The target is a PadR family transcriptional regulator from the archaeal phylum Nitrososphaerota, possibly one domain of it; proteins of this family typically bind DNA and control transcription. The binder is a 63-residue minibinder built from two helices. The structures and binding effects reported here are plausible, but they are computed predictions, not measurements.

Target sequence: MSESAINAPKGLLRLIILDTASKNPVSGAEISKHIKLISNSMWIPSPGSIYPILNNLQKSECLTEIYSTDSNQKKYGATSKGKSILAIEKEKLEKDWISNIYYIKIMSELLNITQDELLKIIKLHLQK

Starting binder sequence: GFSRRQRRLLRRFARFFRRLTREAQRLARRAAADGNEERRELAENLRNMAFGAYLFAKYLLSQ

Modelled complex:
């Protein structure tokens, strides 16, 4: 399902970029490879999606360029500000994800998709 | 990190939302072929939301 017509949720790419850069210096290419791996190739963000976010995060002082003598690629690491914003964004996306599950339940009923599978997912989430 | 039980639940979650994404896309294509724009829009919205739920579950599993 790595279809180019399906869009990832707003903010998730930004979150993954910040999270990955907070653990070790990363390039845009490494970010795309990481996302391809964790999504089983269902999501392969393009340079046109990744680099504007990297630039924005650098301008807002959430990322900084990490100097490397052995790299032919520009790498980024998260600043203290970037790590603080990462924590806030994680919480926000977590809340949005829960709300999306409820929306999915309603839309699936309108489309006659089996409720048994949806109810299992909702019950597992609510029973944590 | 997540417990072993939580990770198992997240994997089941991810598999379900992947399937739902595919089913919603099929419904959207059928609705488009039938000229039913209201149903197409609903199915595409469901597809996009299910795909996001899938991706976020995979992100959590990568932690």
């Amino acid at each position: 399902m790595s279809e180019s017509a399906i869009n990832a949720p707003k903010g998730l790419l930004r979150l993954i970029i910040l999270d990955t850069a907070s653990k070790n210096p990363v390039s845009g290419a490494e970010i795309s490879k990481h996302i391809k791996l964790i999504s089983n190739s269902m999501w392969i963000p393009s340079p046109g999606s990744i680099y504007p976010i990297l630039n924005n995060l650098q301008k807002s002082e959430c990322l900084t360029e990490i100097y490397s003598t052995d790299s032919n690629q520009k790498k980024y690491g998260a600043t203290s500000k970037g790590k603080s914003i990462l924590a806030i964004e994680k919480e926000k996306l977590e809340k949005d994800w829960i709300s999306n599950i409820y929306y999915i339940k309603i839309m699936s009923e309108l489309l006659n998709i089996t409720q048994d599978e949806l109810l299992k997912i909702i019950k597992l989430h609510l029973q944590k | 990190g997540f417990s072993r039980r939580q990770r198992r639940l997240l994997r089941r979650f991810a598999r379900f939302f992947r399937r739902l994404t595919r089913e919603a896309q099929r419904l959207a294509r059928r609705a488009a072929a039938d000229g039913n724009e209201e149903r197409r829009e609903l199915a595409e919205n469901l597809r996009n939301m299910a795909f996001g739920a899938y991706l976020f579950a995979k992100y959590l599993l990568s932690q």

The site on the target is mostly helical. It combines part of an early helix (L12, L15, I16, D19), the stretch from I38 to W43, a long helix from K90 to L111, the loop at I113 to Q115, and the closing helix from E117 onward. Much of it is oily, with W97, I104, L111 and I121 exposed to a partner, while D19, E94, E117 and K120 supply charge. The starting binder has no settled predicted pose, so none of its contacts can be named.

The opening round combines L42->V, L46->M and F51->L, all in the binder's helix 2. The parent's contacts here are unknown. Predicted binding is weaker, and the parent stays. The variant has no reliable pose either, so the contacts cannot explain the drop.

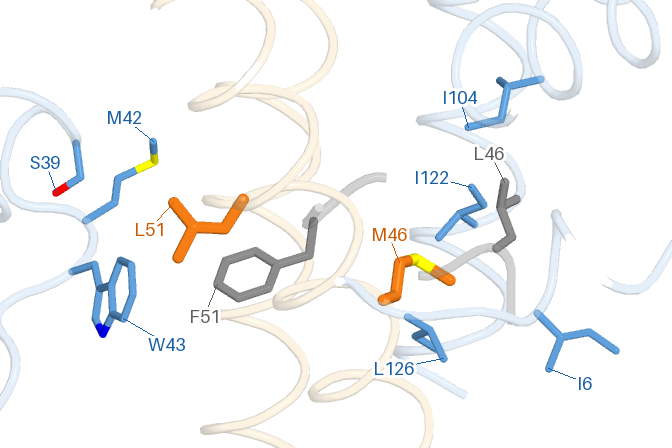
Close-up of L46->M and F51->L, old side chains gray, new ones orange, and target residues I6, S39, M42, W43, I104, I122 and L126 blue. Each close-up shows one of several predicted models, with close polar atoms joined by dashes; the discussion ignores those that don't recur across predictions.

The next round tests F13->M in helix 1 with L46->R and L60->G in helix 2, again without known parent contacts. The result is weaker predicted binding, and none of the three is kept. No dependable pose appears. Glycine tends to loosen helices and arginine puts charge where leucine was oily, so either may contribute.

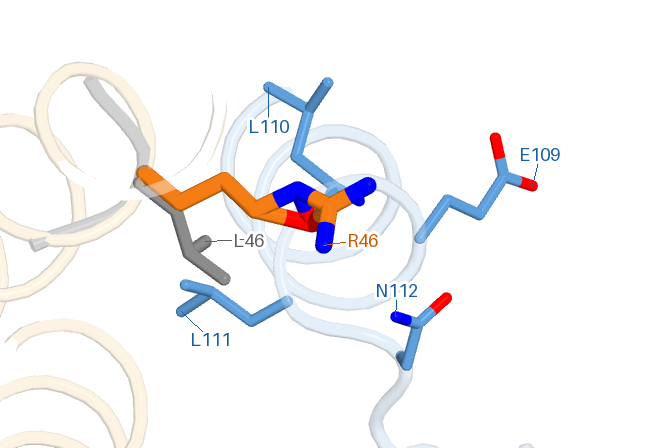
Close-up of L46->R, with the old binder laid onto the new pose and target residues E109, L110, L111 and N112.

F16->Q in helix 1 and R39->W in helix 2 come next, made in the same unplaced parent. They leave predicted binding weaker, and the parent is unchanged. With no trustworthy pose before or after, the cause stays open.

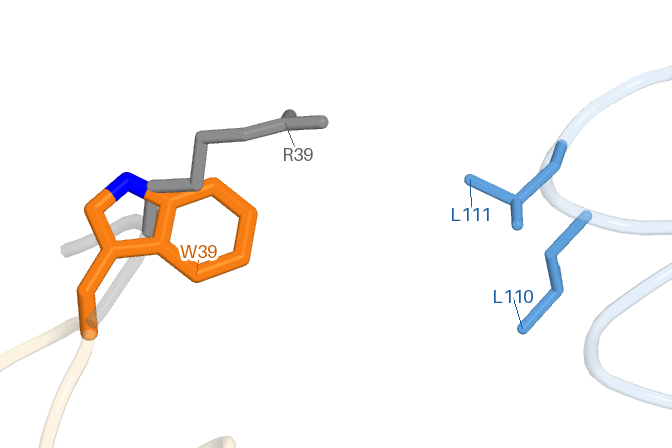
Close-up of R39->W beside target residues L110 and L111.

Helix 2 then receives L42->Y + L46->M. What the two leucines touch is still unknown. Predicted binding weakens once more, so both mutations are dropped. The variant's pose is as uncertain as its parent's, and no contact accounts for the result.

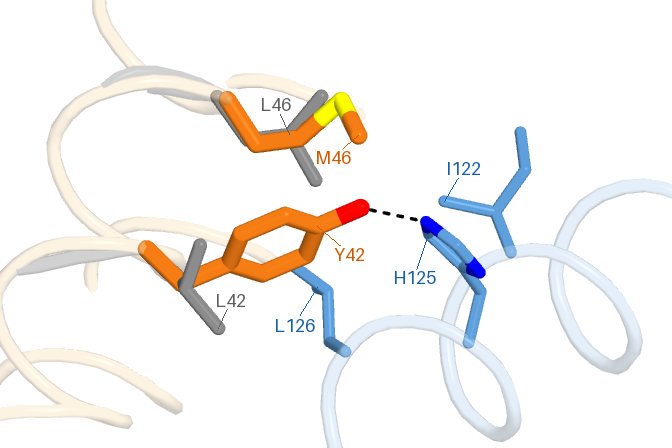
Close-up of L42->Y and L46->M, with the old binder laid onto the new pose and target residues I122, H125 and L126.

Three more helix 2 positions change together: A43->D, R47->I and A50->M. The parent offers no contacts for comparison. This variant, too, is predicted to bind more weakly and is set aside. It also lacks a settled pose, so the three effects cannot be separated.

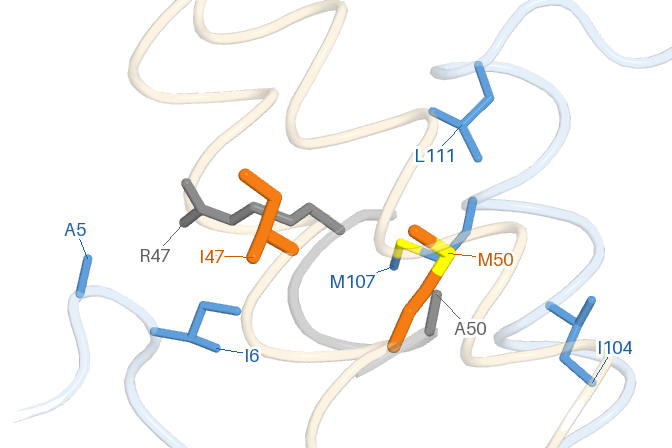
Close-up of R47->I and A50->M near target residues A5, I6, I104, M107 and L111.

The following round pairs E23->R in helix 1 with F56->Y in helix 2, neither having a known contact in the parent. Predicted binding is far stronger, and both mutations carry forward. A confident pose now exists: R23 lies against the target's I113, and Y56 packs against L12, L93 and W97. An aromatic ring suits that oily patch, but F56 was aromatic too, and the pair's effects are not separated.

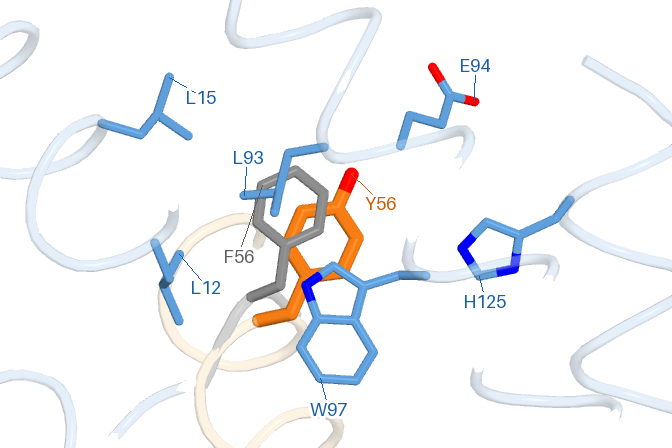
Close-up of F56->Y with target residues L12, L15, L93, E94, W97 and H125.

Now that contacts can be read, R18->L is tried with G52->H and A53->S. In the parent, R18 in helix 1 packs against M42, while G52 and A53 in helix 2 only graze the target, G52 near P9, L12 and W97 and A53 near W97 and I104. Predicted binding is stronger, and all three become part of the parent. L18 makes less of M42, but H52 hydrogen-bonds to the backbone of N7 and rests on A8 and P9, and S53 hydrogen-bonds to W97 through both side chain and backbone. These added polar contacts are the likelier source of the gain, though no variant isolates them.

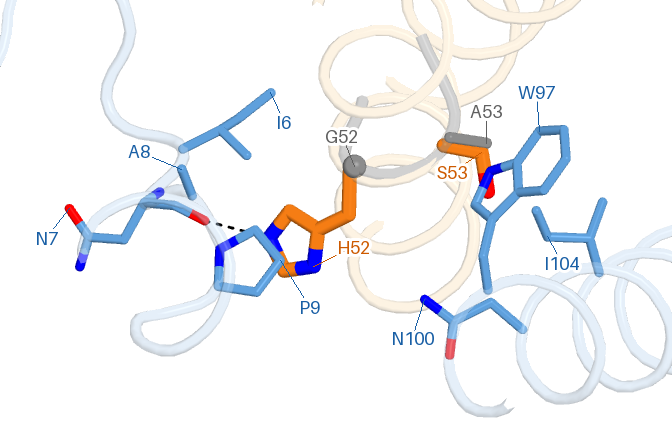
Close-up of G52->H and A53->S with target residues I6, N7, A8, P9, W97, N100 and I104.

L20->M + F51->Y changes one oily residue on each helix. L20 sits against I113 and Q115, and F51 against I6 and M42. Predicted binding is far weaker, and the parent is retained. The confident pose disappears, perhaps because tyrosine's hydroxyl is poorly placed among oily neighbors, though L20->M may be equally to blame.

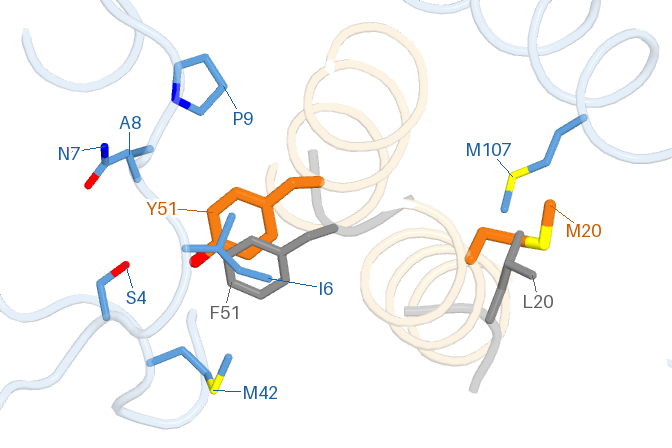
Close-up of L20->M and F51->Y near target residues S4, I6, N7, A8, P9, M42 and M107.

L18->I in helix 1 joins K58->M in helix 2. L18 brushes M42, and K58 packs on I38. Predicted binding is essentially unchanged, and the parent keeps its leucine and lysine. I18 packs more fully on M42 and M58 still covers I38, while F16 loses its contact with Q115; the small gain and loss may offset each other.

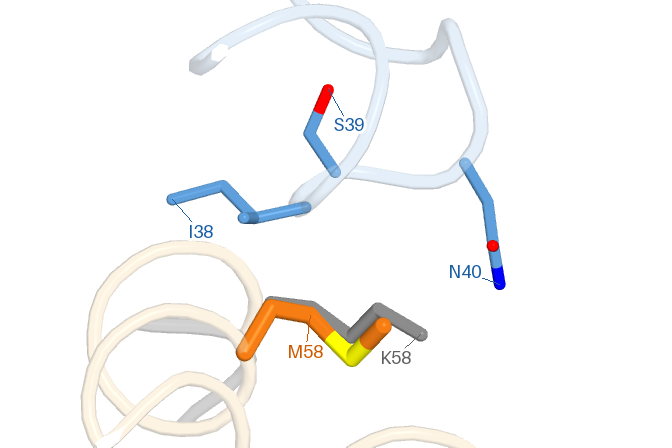
Close-up of K58->M with target residues I38, S39 and N40.

Next come L20->G in helix 1 and R47->L + L55->N in helix 2. In the parent, L20 contacts I113 and Q115, R47 lies along I6, and L55 packs on W43. The variant's predicted binding is far weaker, and nothing carries over. The pose is lost. Glycine removes a whole side chain and asparagine is a polar partner for W43, so both are plausible causes.

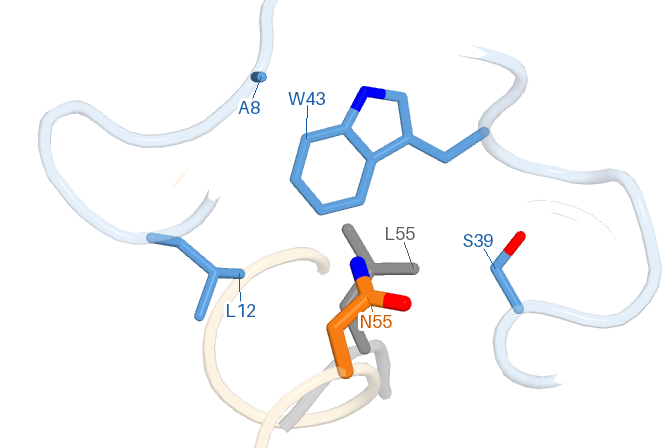
Close-up of L55->N with target residues A8, L12, S39 and W43.

F13->E, in helix 1, is combined with M49->A and S62->T in helix 2. F13 packs on K120, I121 and L124; M49 on N100, Y103 and I104; S62 on I38. Predicted binding is stronger, and the three mutations join the parent. E13 keeps only I121, A49 stays against Y103 and I104 while its backbone hydrogen-bonds to N100, and T62 still meets I38. Elsewhere L20 loses I113, H52 loses A8, and S53 loses its backbone bond to W97. Contacts alone do not explain the gain; alanine's small size may allow a closer fit.

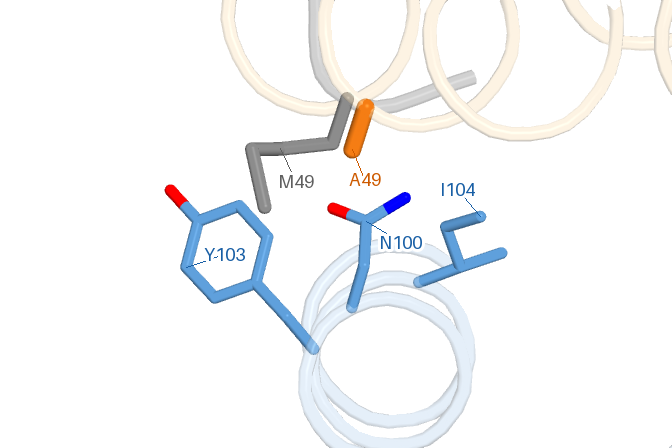
Close-up of M49->A with target residues N100, Y103 and I104.

F17->M + L55->H touches both helices. F17 in helix 1 is buried among I101, I104, L118 and I121, and L55 in helix 2 packs on W43. Predicted binding falls far below the parent's, so F17 and L55 remain. No confident pose survives. Methionine lacks phenylalanine's ring and histidine is more polar than leucine, but their shares cannot be divided.

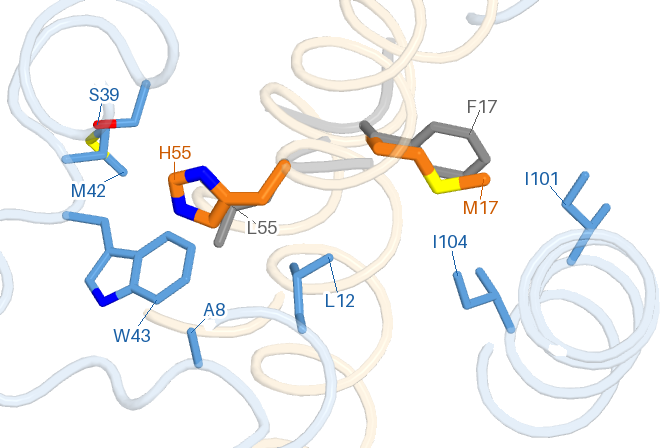
Close-up of F17->M and L55->H with target residues A8, L12, S39, M42, W43, I101 and I104.

E13->L in helix 1 is then paired with Y59->W in helix 2. E13 packs on I121; Y59 packs on L12, L15, I16 and D19 and hydrogen-bonds to D19. Weaker predicted binding follows, and the parent stands. L13 still touches I121. W59 keeps the D19 bond and gains I38 and K90 but gives up L12. S53 regains its backbone bond to W97, while L42 loses L110. These mixed changes do not settle the cause.

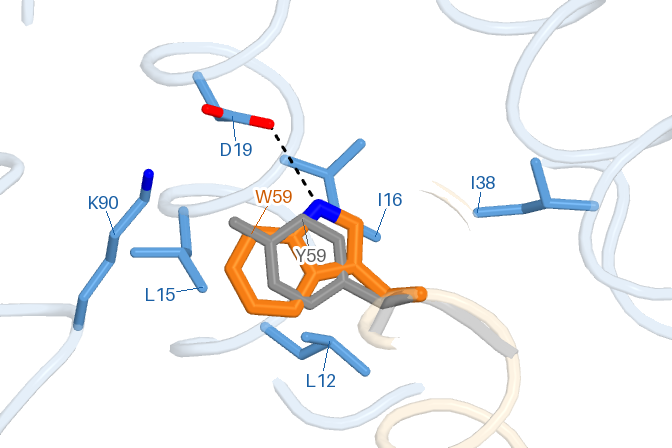
Close-up of Y59->W with target residues L12, L15, I16, D19, I38 and K90.

Y59->W returns with N45->G and L55->V, all in helix 2. N45 packs on Y103, L55 on W43, and Y59 on its L12, L15, I16 and D19 pocket, with the bond to D19. Predicted binding is stronger, and all three are adopted. G45 barely reaches Y103, V55 covers both L12 and W43, and W59 holds D19 while adding K90. Elsewhere E13 reaches H125, Y54 meets S39, and Y56 hydrogen-bonds to E94, whereas F16 loses Q115 and S53 loses W97. Tryptophan's broad ring plausibly suits this pocket, but the gain belongs to the trio.

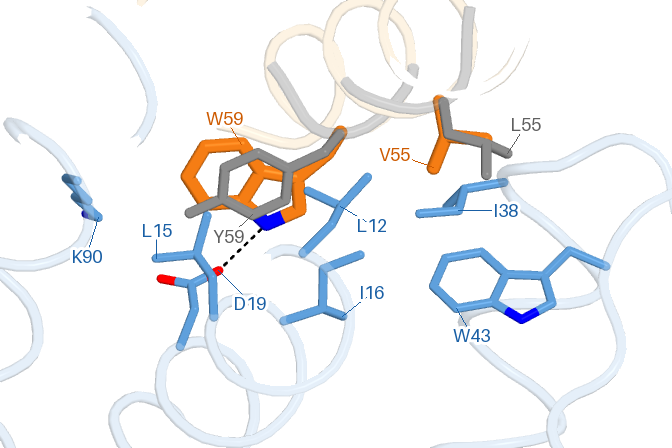
Close-up of L55->V and Y59->W with target residues L12, L15, I16, D19, I38, W43 and K90.

On helix 1, R12->K + E13->D keeps both charges. R12 forms a salt bridge with E117 and packs on I121, despite lying near the like-charged K120; E13 packs on I121 and H125 and hydrogen-bonds to the latter. Predicted binding is far weaker, and the parent keeps arginine and glutamate. K12 hardly meets E117, and D13 retains only I121. Y56 also loses E94, although F16, F17 and S53 gain contacts with Q115, L118 and W97. Aspartate's shorter side chain may fall short of H125.

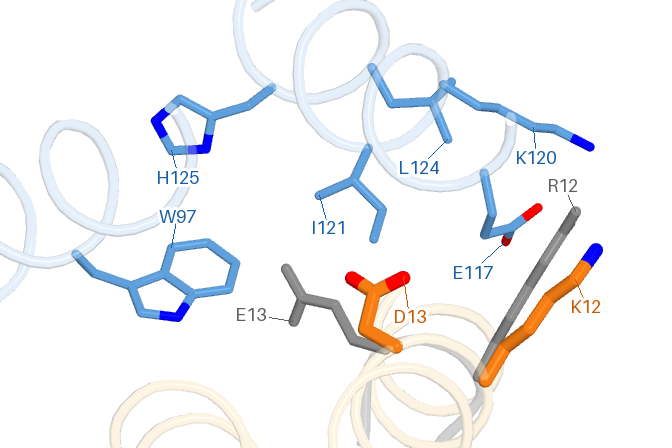
Close-up of R12->K and E13->D with target residues W97, E117, K120, I121, L124 and H125.

R29->D in helix 1 accompanies N48->D in helix 2. R29 has no steady contact, and N48 only skims I6. Predicted binding is about level with the parent, which is left as it is. D29 remains free of the target, while D48 packs on N7 and hydrogen-bonds to its side chain and backbone. Why these bonds bring no predicted gain is not evident.

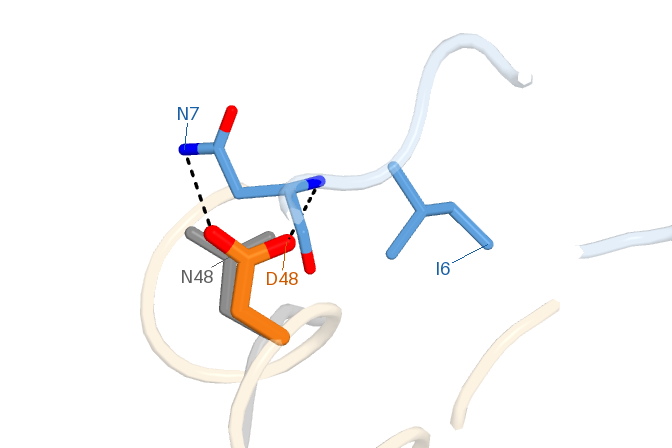
Close-up of N48->D with target residues I6 and N7.

L9->T near the start of helix 1 is combined with Q63->N in the tail. L9 packs on L124, and Q63 hydrogen-bonds to D19. Predicted binding is weaker, and both originals stay. T9 scarcely touches L124, as expected for a smaller, more polar residue, and N63 bonds to K23 instead of D19. F51 gains S39, but R12 loses its salt bridge with E117 and E13 loses H125.

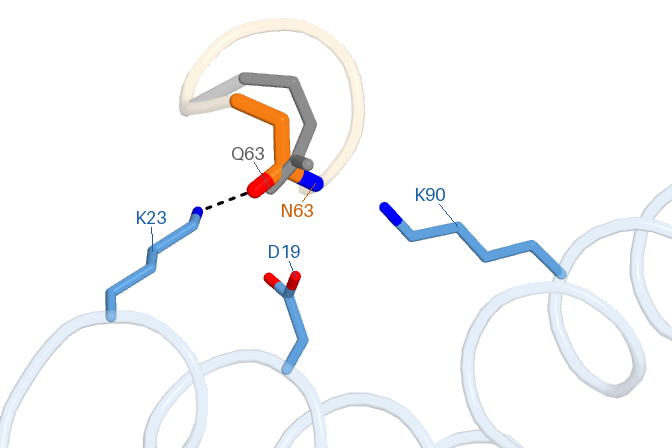
Close-up of Q63->N with target residues D19, K23 and K90.

R23->E in helix 1 meets L42->I + F51->M in helix 2. R23 packs on I113, L42 on M107, L110 and L111, and F51 on I6, M42 and W43. The combination is predicted to bind more weakly, and the parent is not altered. E23 and I42 keep their contacts, but M51 loses I6 and R39 loses its hydrogen bond to the backbone of L111, despite small gains by F17, T21 and H52. The loss of an aromatic ring at 51 may matter.

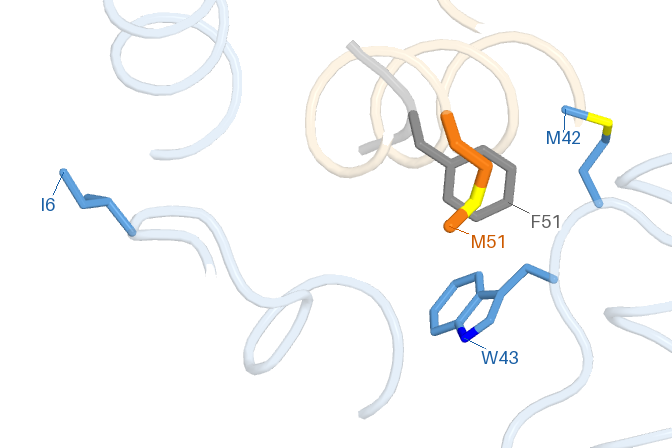
Close-up of F51->M with target residues I6, M42 and W43.

F16->I in helix 1 is tested with G45->T and A49->Y in helix 2. F16 packs on E117, L118 and I121; G45 barely touches Y103; A49 sits on Y103 and I104, its backbone bonded to N100. Predicted binding is weaker, and none of these mutations is accepted. I16 keeps only E117, while T45 reaches M107 and Y49 spreads over N100, Y103, I104 and M107. E13, S53 and Y56 lose H125, N100 and E94. The bulk added at 45 and 49 may disturb the fit, though the smaller residue at 16 may also cost.

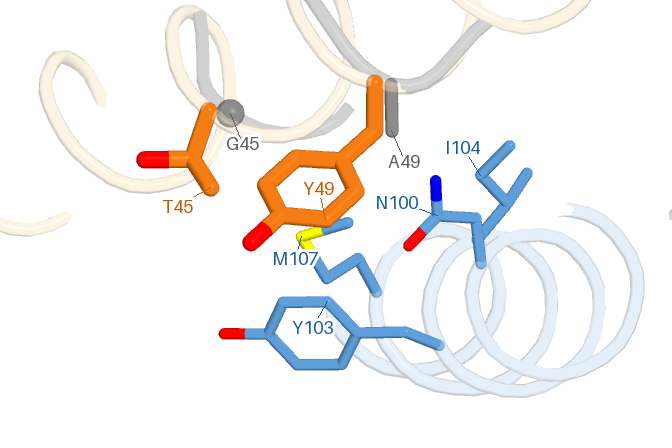
Close-up of G45->T and A49->Y with target residues N100, Y103, I104 and M107.

The overall best is therefore the parent formed when N45->G, L55->V and Y59->W were adopted. It has a confident predicted pose and far stronger predicted binding than the starting design.

Final binder sequence: GFSRRQRRLLRREARFFLRLTRRAQRLARRAAADGNEERRELAEGLRNAAFHSYVYAKWLLTQ

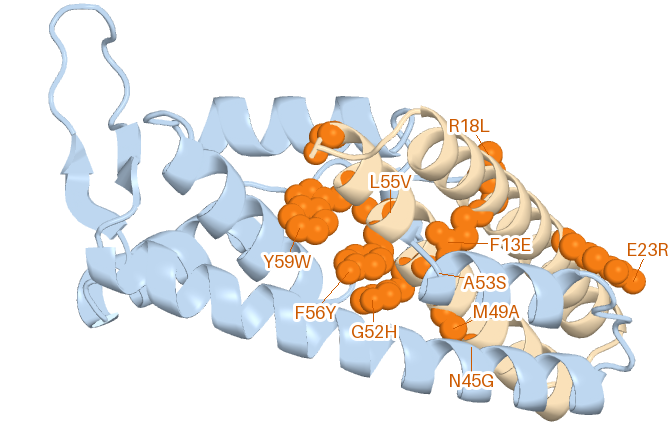
The whole final complex, target pale blue and binder pale orange, with side chains that differ from the start as orange spheres.

For this target, the predictions favor an oily core spread over both helices. F16 and F17 face the closing helix and I104, L42 and L46 cover M107 and L111, and F51 and V55 pack around W43. Every replacement tried at 16, 17, 42, 46 and 51 accompanies weaker predicted binding, as does each change at L20, though always alongside other mutations. Position 55 appears to want a compact oily side chain: valine belongs to a favored trio, while asparagine and histidine appear in variants that lose their pose.

Around this core, the predictions favor particular polar partners: R12 for E117, E13 for H125, and W59 for D19 while it also covers L15 and I16. Y56 suits the L93 and W97 surface and can bond to E94. Near N100 and Y103, small residues at 45 and 49 look preferable to bulky ones. Positions 29 and 48 seem tolerant, as do 18 and 58 to the oily swaps tried. What to avoid, with the caution that combined mutations demand, is polar residues facing W43, trimmed side chains in the oily core, and the assumption that an added contact or a conserved charge will by itself improve predicted binding.